Designing an antibody Fv against a Sphingomonas CsgD family regulator

The site on this DNA-binding CsgD family transcriptional regulator from Sphingomonas posed a problem of mixed chemistry. Arginines, glutamates and leucines lay together on helices and a connecting loop, so a binder had to accommodate both signs of charge beside nonpolar surface.

Target sequence: MGMGDASPHPRDDNALTEREKTTLRLLLAGHDAKSIARELELSVHTVNERLRDARRKLGVASSREAARRLAAS

Starting Fv: VH: EVQLEESGGGLVTPGGSLRLSCAASGYTFRSYLMSWVRQTPEKRLEWVAFITKRTGEKSYPDTVKGRFTISRDDAKNTLYLQMSSLQSEDTAMYYCTRTENYKMDYWGRGTTLTVSS VL: QAVVTQESALTTSPGETVTLTCRSSTGAVTDGNFANWVQEKPDHLFTGLIGATNKRVAGVPVRFSGSLIGGKAALTITGAQTEDEAIYFCALQYDDTWVFGGGTKLTVL

A model of the two together, with the target as the first chain:
Amino acid sequence: MGMGDASPHPRDDNALTEREKTTLRLLLAGHDAKSIARELELSVHTVNERLRDARRKLGVASSREAARRLAAS
Amino acid sequence: EVQLEESGGGLVTPGGSLRLSCAASGYTFRSYLMSWVRQTPEKRLEWVAFITKRTGEKSYPDTVKGRFTISRDDAKNTLYLQMSSLQSEDTAMYYCTRTENYKMDYWGRGTTLTVSS
Amino acid sequence: QAVVTQESALTTSPGETVTLTCRSSTGAVTDGNFANWVQEKPDHLFTGLIGATNKRVAGVPVRFSGSLIGGKAALTITGAQTEDEAIYFCALQYDDTWVFGGGTKLTVL
């Protein structure tokens, strides 16, 4: 398993974090970024950063699609 | 009446471990974000950790990340701080505090940790 | 990493208005920092006064108010009383972390 030269395997660093999963579940439950921020008592910037990272990891353009893919798994 | 009561402090040698507890009463514990804050011998306050309501998301400053773990047992109305790899700089009075809508409103009376050789 | 700075000490008299400030090393303090003010009285008695810039904790006297002034968080005590002699800490949230200021010792003569 040579790093970067032999393995086409997905890396664990592309897996959703628990923080990203929590954020996506709240989105699917009807929250938006502002109400997620209030629920967690975090900045909206932090919530938006998590949603952006989740979209990147799942290869989707929308956060709601990311949330649906998490729920389907 | 909201009450927060810390316990479990003591004297530990460097490298040691200790778990603090905070017993909460007078409110619906699971519905609030809870934090640990410490006051050093120099009288500075340092935020140590928080854990979100319901979802249990945890956050730490770099100074304790990897050494401290905050947790909660909503059935027992108890907040915990598991501390390992303790250093002299961790000597402080440790407080639990409740946060409602970004306000740290109620504080306990604290429990003392001393890390000394 | 952010540094939060407060006046070391201030002196006021009963009945006077005094304002304590809380400055961020990263720039102007905004509502997105959710500024908190916490009072410490003797024997380690900590009481939350204000959070989210200007939201008073239930039961806190109305003479305590929070605001943003000149890019700093501010705690104003309008009509200071002798029992207000205490140490006052501010805290600012940066994303998912909190940083406390060094505290202001308020003396009421």
């Amino acid at each position: 398993m040579g790093m970067g030269d032999a393995s086409p395997h997905p890396r664990d660093d592309n897996a959703l974090t628990e923080r990203e999963k929590t954020t996506l579940r709240l989105l699917l439950a009807g929250h938006d970024a502002k109400s997620i921020a209030r629920e967690l008592e975090l900045s909206v910037h932090t919530v938006n950063e998590r949603l952006r990272d989740a979209r990147r990891k799942l290869g989707v353009a929308s956060s709601r699609e990311a949330a649906r893919r998490l729920a389907a798994s | 009446e909201v009450q927060l009561e810390e316990s479990g402090g003591g004297l530990v040698t460097p490298g040691g471990s200790l778990r603090l507890s905070c017993a909460a009463s007078g409110y619906t514990f699971r519905s609030y974000l809870m934090s640990w804050v410490r006051q050093t011998p120099e009288k500075r306050l340092e935020w140590v950790a928080f854990i979100t309501k319901r979802t249990g998301e945890k956050s730490y400053p770099d100074t304790v990340k990897g050494r401290f773990t905050i947790s909660r047992d909503d059935a027992k109305n108890t907040l915990y701080l598991q501390m390992s790899s303790l250093q002299s700089e961790d000597t402080a009075m440790y407080y639990c505090t409740r946060t409602e809508n970004y306000k740290m409103d109620y504080w306990g009376r604290g429990t003392t940790l001393t890390v000394s050789s | 990493q952010a540094v939060v700075t407060q006046e070391s000490a201030l002196t006021t008299s009963p009945g006077e208005t005094v304002t304590l400030t809380c400055r961020s090393s990263t720039g102007a303090v905004t509502d997105g920092n959710f500024a908190n003010w916490v009072q410490e009285k003797p024997d380690h008695l900590f009481t939350g006064l204000i959070g989210a810039t200007n939201k008073r904790v239930a039961g806190v006297p109305v003479r305590f108010s929070g605001s943003l002034i000149g890019g700093k968080a501010a705690l104003t005590i309008t009509g200071a009383q002798t029992e207000d002699e205490a140490i006052y800490f501010c805290a600012l949230q940066y994303d998912d972390t909190w940083v406390f200021g060094g505290g202001t010792k308020l003396t009421v003569l």

Residues are numbered sequentially along each chain. All structures and outcomes came from computed predictions, and no affinity was measured. Each candidate was built on the best design so far, the incumbent, and compared with it.

1. Heavy-chain R54Y/T55S, in CDR-H2, was predicted to destabilize the complex. It exchanged a positive charge for an aromatic ring and removed a neighboring methyl group. Neither this candidate nor the starting design could be placed reliably on the target, so contacts offered no explanation.

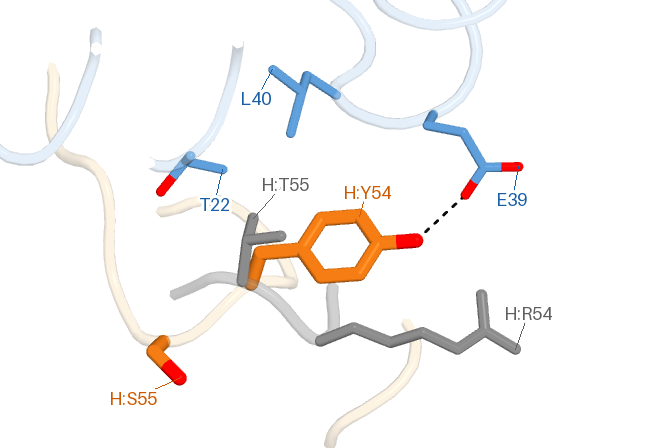
Heavy-chain R54Y/T55S near target Thr22, Glu39 and Leu40, with old side chains gray, new ones orange and target residues blue. The close-ups each come from a single predicted structure, whose polar contacts are dashed; the description keeps to bonds found in a majority of the models.

2. With heavy-chain E57G/Y102H, computed binding went down. CDR-H2 lost a carboxylate and CDR-H3 received a smaller ring, but the binding geometry remained too uncertain to interpret. The starting design stayed the incumbent.

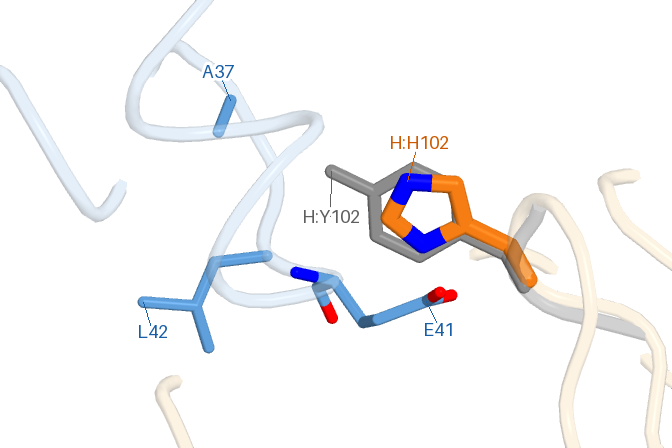
Heavy-chain Y102H beside target Ala37, Glu41 and Leu42, with the old binder laid onto the new pose.

3. Heavy-chain K53R made predicted binding far stronger and was carried forward. A well-defined pose emerged, with this CDR-H2 arginine forming a salt bridge to target Glu39. Since lysine is also positive, the gain may have reflected arginine's longer reach and broader hydrogen-bonding group.

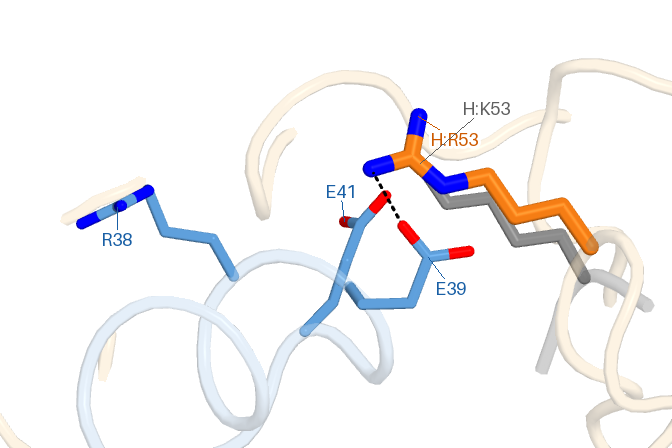
Heavy-chain K53R with target Arg38, Glu39 and Glu41.

4. On light-chain D96W, predicted affinity fell sharply. The CDR-L3 aspartate had formed salt bridges with target Arg19 and Arg50, and with tryptophan the Fv no longer docked convincingly. A bulky neutral ring probably could not replace a carboxylate between these positive charges.

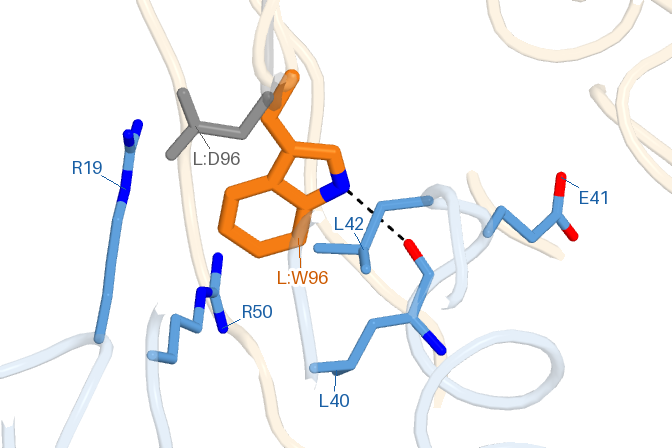
Light-chain D96W among target Arg19, Leu42 and Arg50.

5. Heavy-chain T55F/Y102V was expected to be a weaker binder. Phe55 lay against target Thr22 and Leu26, as threonine had. Val102 kept the contacts with target Glu41 but lost tyrosine's packing on Leu42 and its hydrogen bonds to the Ala37 and Leu42 backbone. Those losses plausibly outweighed a new salt bridge from heavy-chain Arg53 to target Glu41, although neither substitution was tested alone.

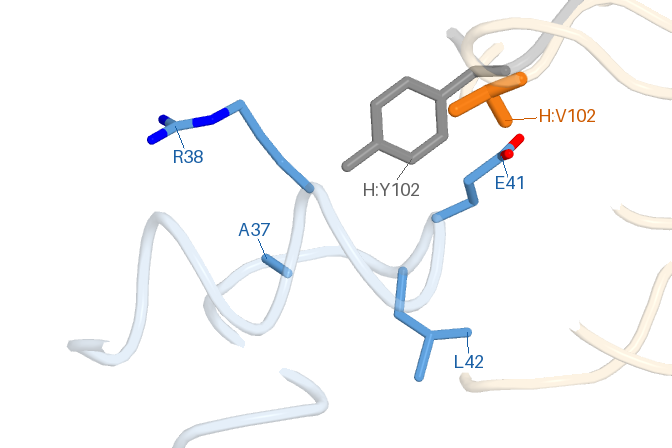
Heavy-chain Y102V with target Ala37, Arg38, Glu41 and Leu42.

6. Heavy-chain L33A/R53P left computed binding about the same and was not kept. Shortening CDR-H1 Leu33 removed most of its contact with target Glu41, and proline gave up the Glu39 salt bridge. Among other shifts, heavy-chain Phe50 now packed against target Glu41, and heavy-chain Lys58 gained a backbone hydrogen bond to target Arg19. These may have compensated for losing the arginine.

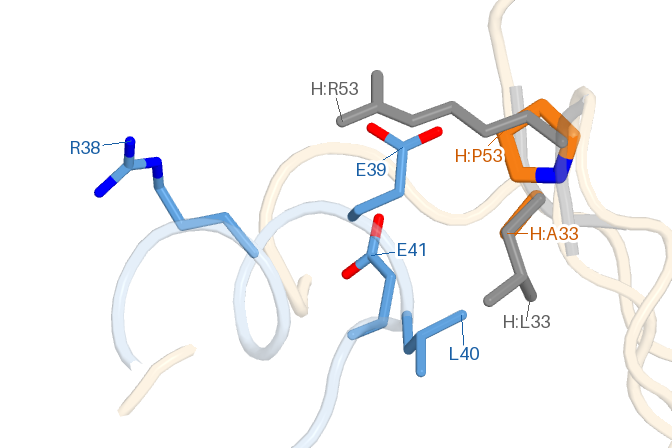
Heavy-chain L33A/R53P near target Arg38, Glu39, Leu40 and Glu41.

7. Heavy-chain R54Y, this time alone, was predicted to destabilize the complex severely. Arg54 had paired with target Glu39, whereas the tyrosine candidate had no dependable pose. Either the lost charge or the added ring could have been responsible.

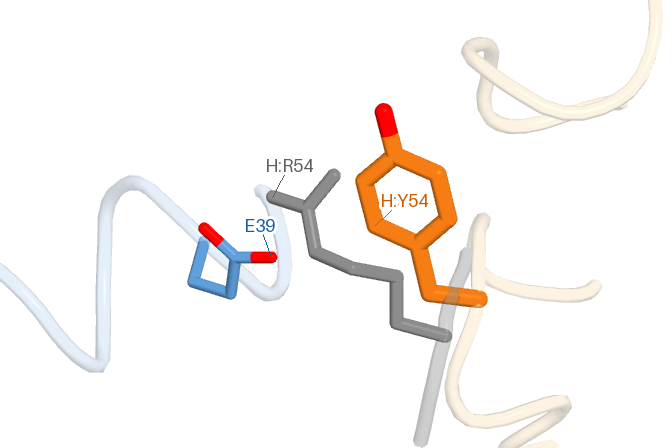
Heavy-chain R54Y beside target Glu39.

8. For heavy-chain Y102F with light-chain Q93E, predicted binding was far weaker, and the pose became uncertain. Phenylalanine lacked the hydroxyl available for bonding to the backbone of target Ala37 and Leu42. In CDR-L3, glutamate could not donate the hydrogen bond that Gln93 had made to the backbone of target Glu41, and it brought negative charge near that acid. Either loss might have mattered.

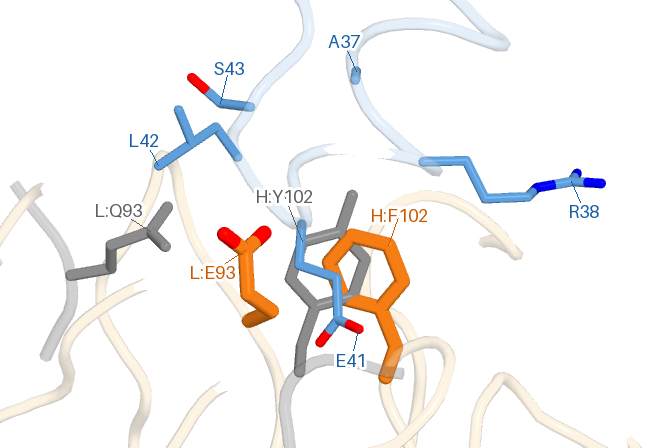
Heavy-chain Y102F and light-chain Q93E around target Ala37, Glu41 and Leu42.

9. Predicted affinity rose with heavy-chain E100R and light-chain G32N, and this candidate became the incumbent. In CDR-L1, asparagine packed against target Ser43, which glycine had only grazed. Heavy-chain position 100 stayed at the fringe of target Glu41, though reversing its charge may have helped at a distance. Heavy-chain Lys65 also ceased to sit near the like-charged target Arg19. Any of these could have contributed.

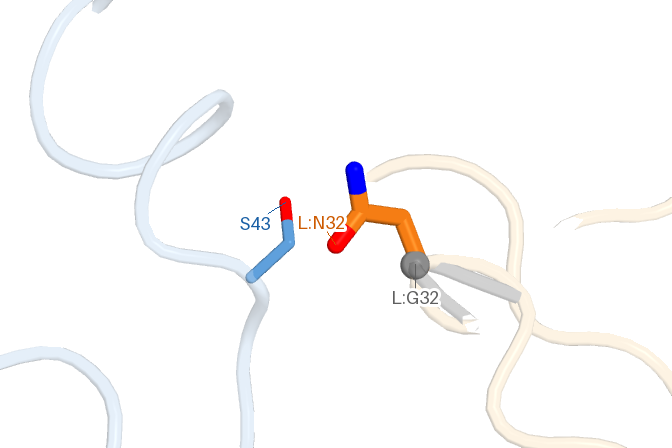
Light-chain G32N beside target Ser43.

10. Heavy-chain F50H/T55V was predicted to stabilize the complex and was retained. The contacts did not explain why. His50 made no persistent target contact where phenylalanine had brushed Leu42, and Val55 kept target Leu26 while losing threonine's contacts with Thr22 and Leu40. Heavy-chain Arg53 also lost a hydrogen bond to the target Arg38 backbone, and light-chain Gln93 stopped packing against target Leu42.

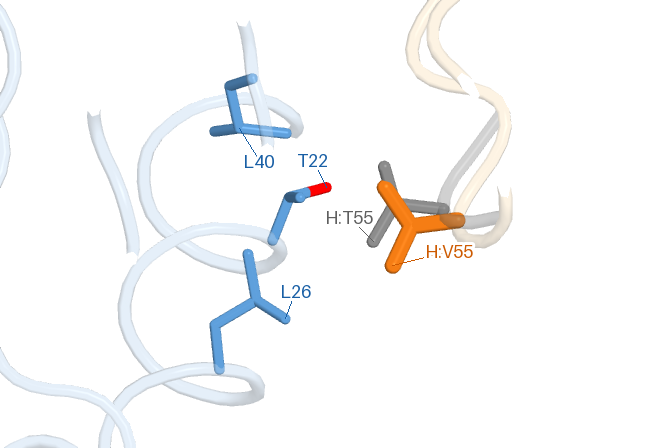
Heavy-chain T55V with target Thr22, Leu26 and Leu40.

11. The double reversion heavy-chain R53K/R100E left predicted affinity essentially unchanged, so the incumbent stood. Lys53 touched target Glu39 without a salt bridge, and Glu100 remained peripheral. Heavy-chain Glu57 gained packing on target Leu40, while heavy-chain Asn101 lost its backbone hydrogen bond to target Glu41. Arginine at position 53 thus seemed less important in this background than when first introduced.

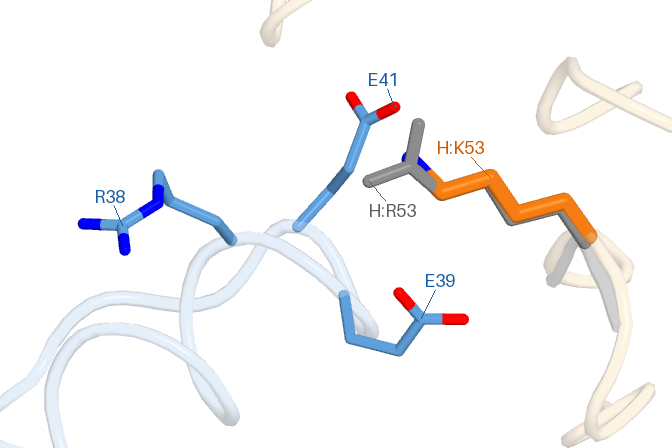
Heavy-chain R53K near target Arg38, Glu39 and Glu41.

12. Heavy-chain R54N was expected to bind about as well as the incumbent, which stayed. A hydrogen bond replaced the salt bridge to target Glu39, and heavy-chain Val55 slipped off target Leu26. Charge was apparently dispensable here, suggesting that the earlier difficulty with tyrosine lay in its bulk or shape.

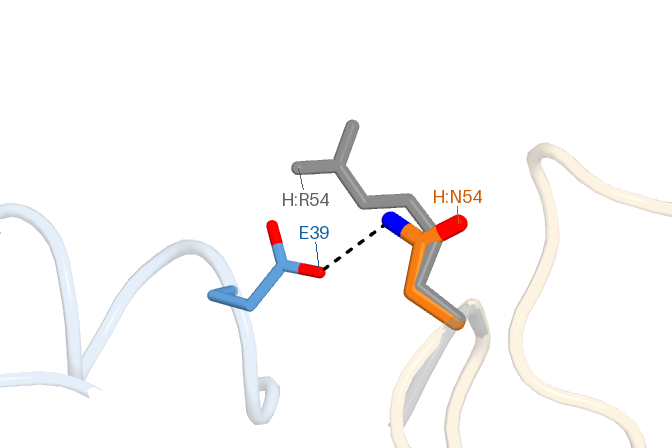
Heavy-chain R54N beside target Glu39.

13. Computed binding went down with heavy-chain E57I/R100M. Ile57 traded the salt bridge to target Arg50 for packing on Thr22 and Leu40, while Met100 scarcely reached the target. Light-chain Asp95 picked up target Arg50, but CDR-H2 lost contacts with target Arg19, Leu26 and Glu39, and heavy-chain Lys65 again approached Arg19. Position 57 was the likelier cause, with nonpolar contact a poor exchange for the ion pair.

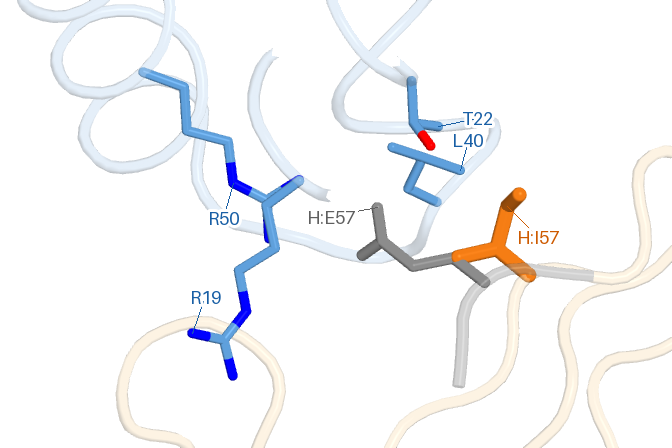
Heavy-chain E57I among target Arg19, Thr22, Leu40 and Arg50.

14. Heavy-chain E57D gave weaker predicted binding. Aspartate kept the salt bridge to target Arg50 and added packing and a hydrogen bond with Thr22, yet light-chain Asp95 lost its hydrogen bond to target Thr46. Reaching the arginine with a shorter side chain may have shifted the interface at the light chain's expense.

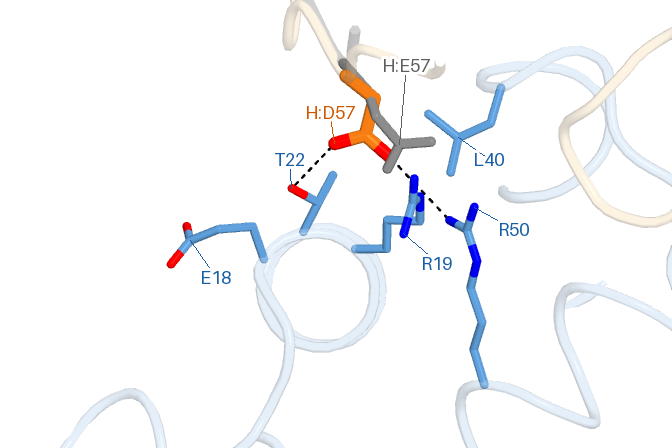
Heavy-chain E57D with target Arg19, Thr22 and Arg50.

15. Heavy-chain K58R with light-chain D95N made little difference to computed binding and was set aside. Position 58 bonded to target Arg19 through the backbone with either side chain. Asn95 kept the hydrogen bond to target Thr46 and removed a like-charge approach to Glu49, but lost packing on Thr46, perhaps an even trade.

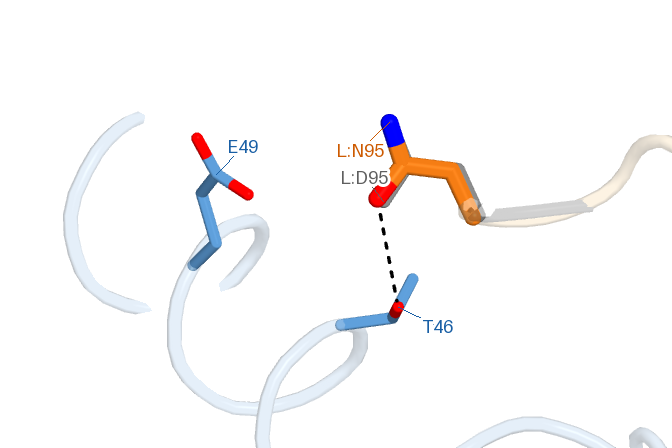
Light-chain D95N near target Thr46 and Glu49.

16. With heavy-chain R54A and light-chain D96E, predicted affinity held roughly level, and the incumbent remained. Alanine surrendered the salt bridge to target Glu39, while Glu96 preserved those to Arg19 and Arg50 and added packing on Leu42. Heavy-chain Glu57 and Ser59 gained contacts with target Arg19, and heavy-chain Val55 lost target Leu26. Gains and losses may have cancelled.

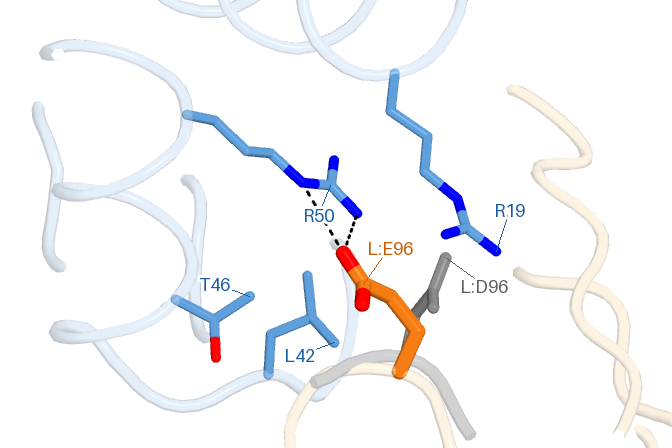
Light-chain D96E among target Arg19, Leu42, Thr46 and Arg50.

The best design was candidate 10, carrying heavy-chain F50H/K53R/T55V/E100R and light-chain G32N. Its interface was modelled with confidence, and it was expected to be a far stronger binder than the starting Fv.

Final Fv: VH: EVQLEESGGGLVTPGGSLRLSCAASGYTFRSYLMSWVRQTPEKRLEWVAHITRRVGEKSYPDTVKGRFTISRDDAKNTLYLQMSSLQSEDTAMYYCTRTRNYKMDYWGRGTTLTVSS VL: QAVVTQESALTTSPGETVTLTCRSSTGAVTDNNFANWVQEKPDHLFTGLIGATNKRVAGVPVRFSGSLIGGKAALTITGAQTEDEAIYFCALQYDDTWVFGGGTKLTVL

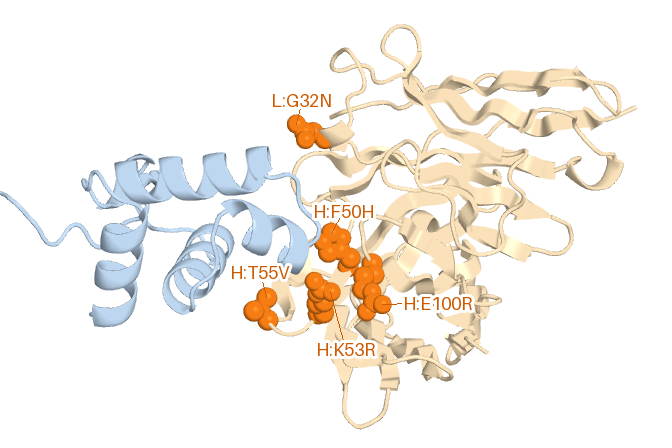
The final complex, with the target pale blue, the binder pale orange and side chains that differ from the start as orange spheres.

Overall, the predictions favored acids facing target Arg19 and Arg50: aspartate or glutamate at light-chain 96, and specifically glutamate at heavy-chain 57. Around the target's Glu41 to Ser43 loop, they favored side chains able to donate hydrogen bonds to backbone, namely heavy-chain Tyr102 and light-chain Gln93, with packing from heavy-chain Leu33 and light-chain Asn32 and Phe34. Opposite target Glu39, heavy-chain Arg53 established the modelled pose, although either it or Arg54 could later be replaced in some combinations. Heavy-chain His50 and Val55 were favored as a pair, for no evident structural reason. The predictions argued against large aromatics at heavy-chain 54 or light-chain 96, against shortening or neutralizing heavy-chain Glu57, and against combinations that stripped away the donors to the target's backbone.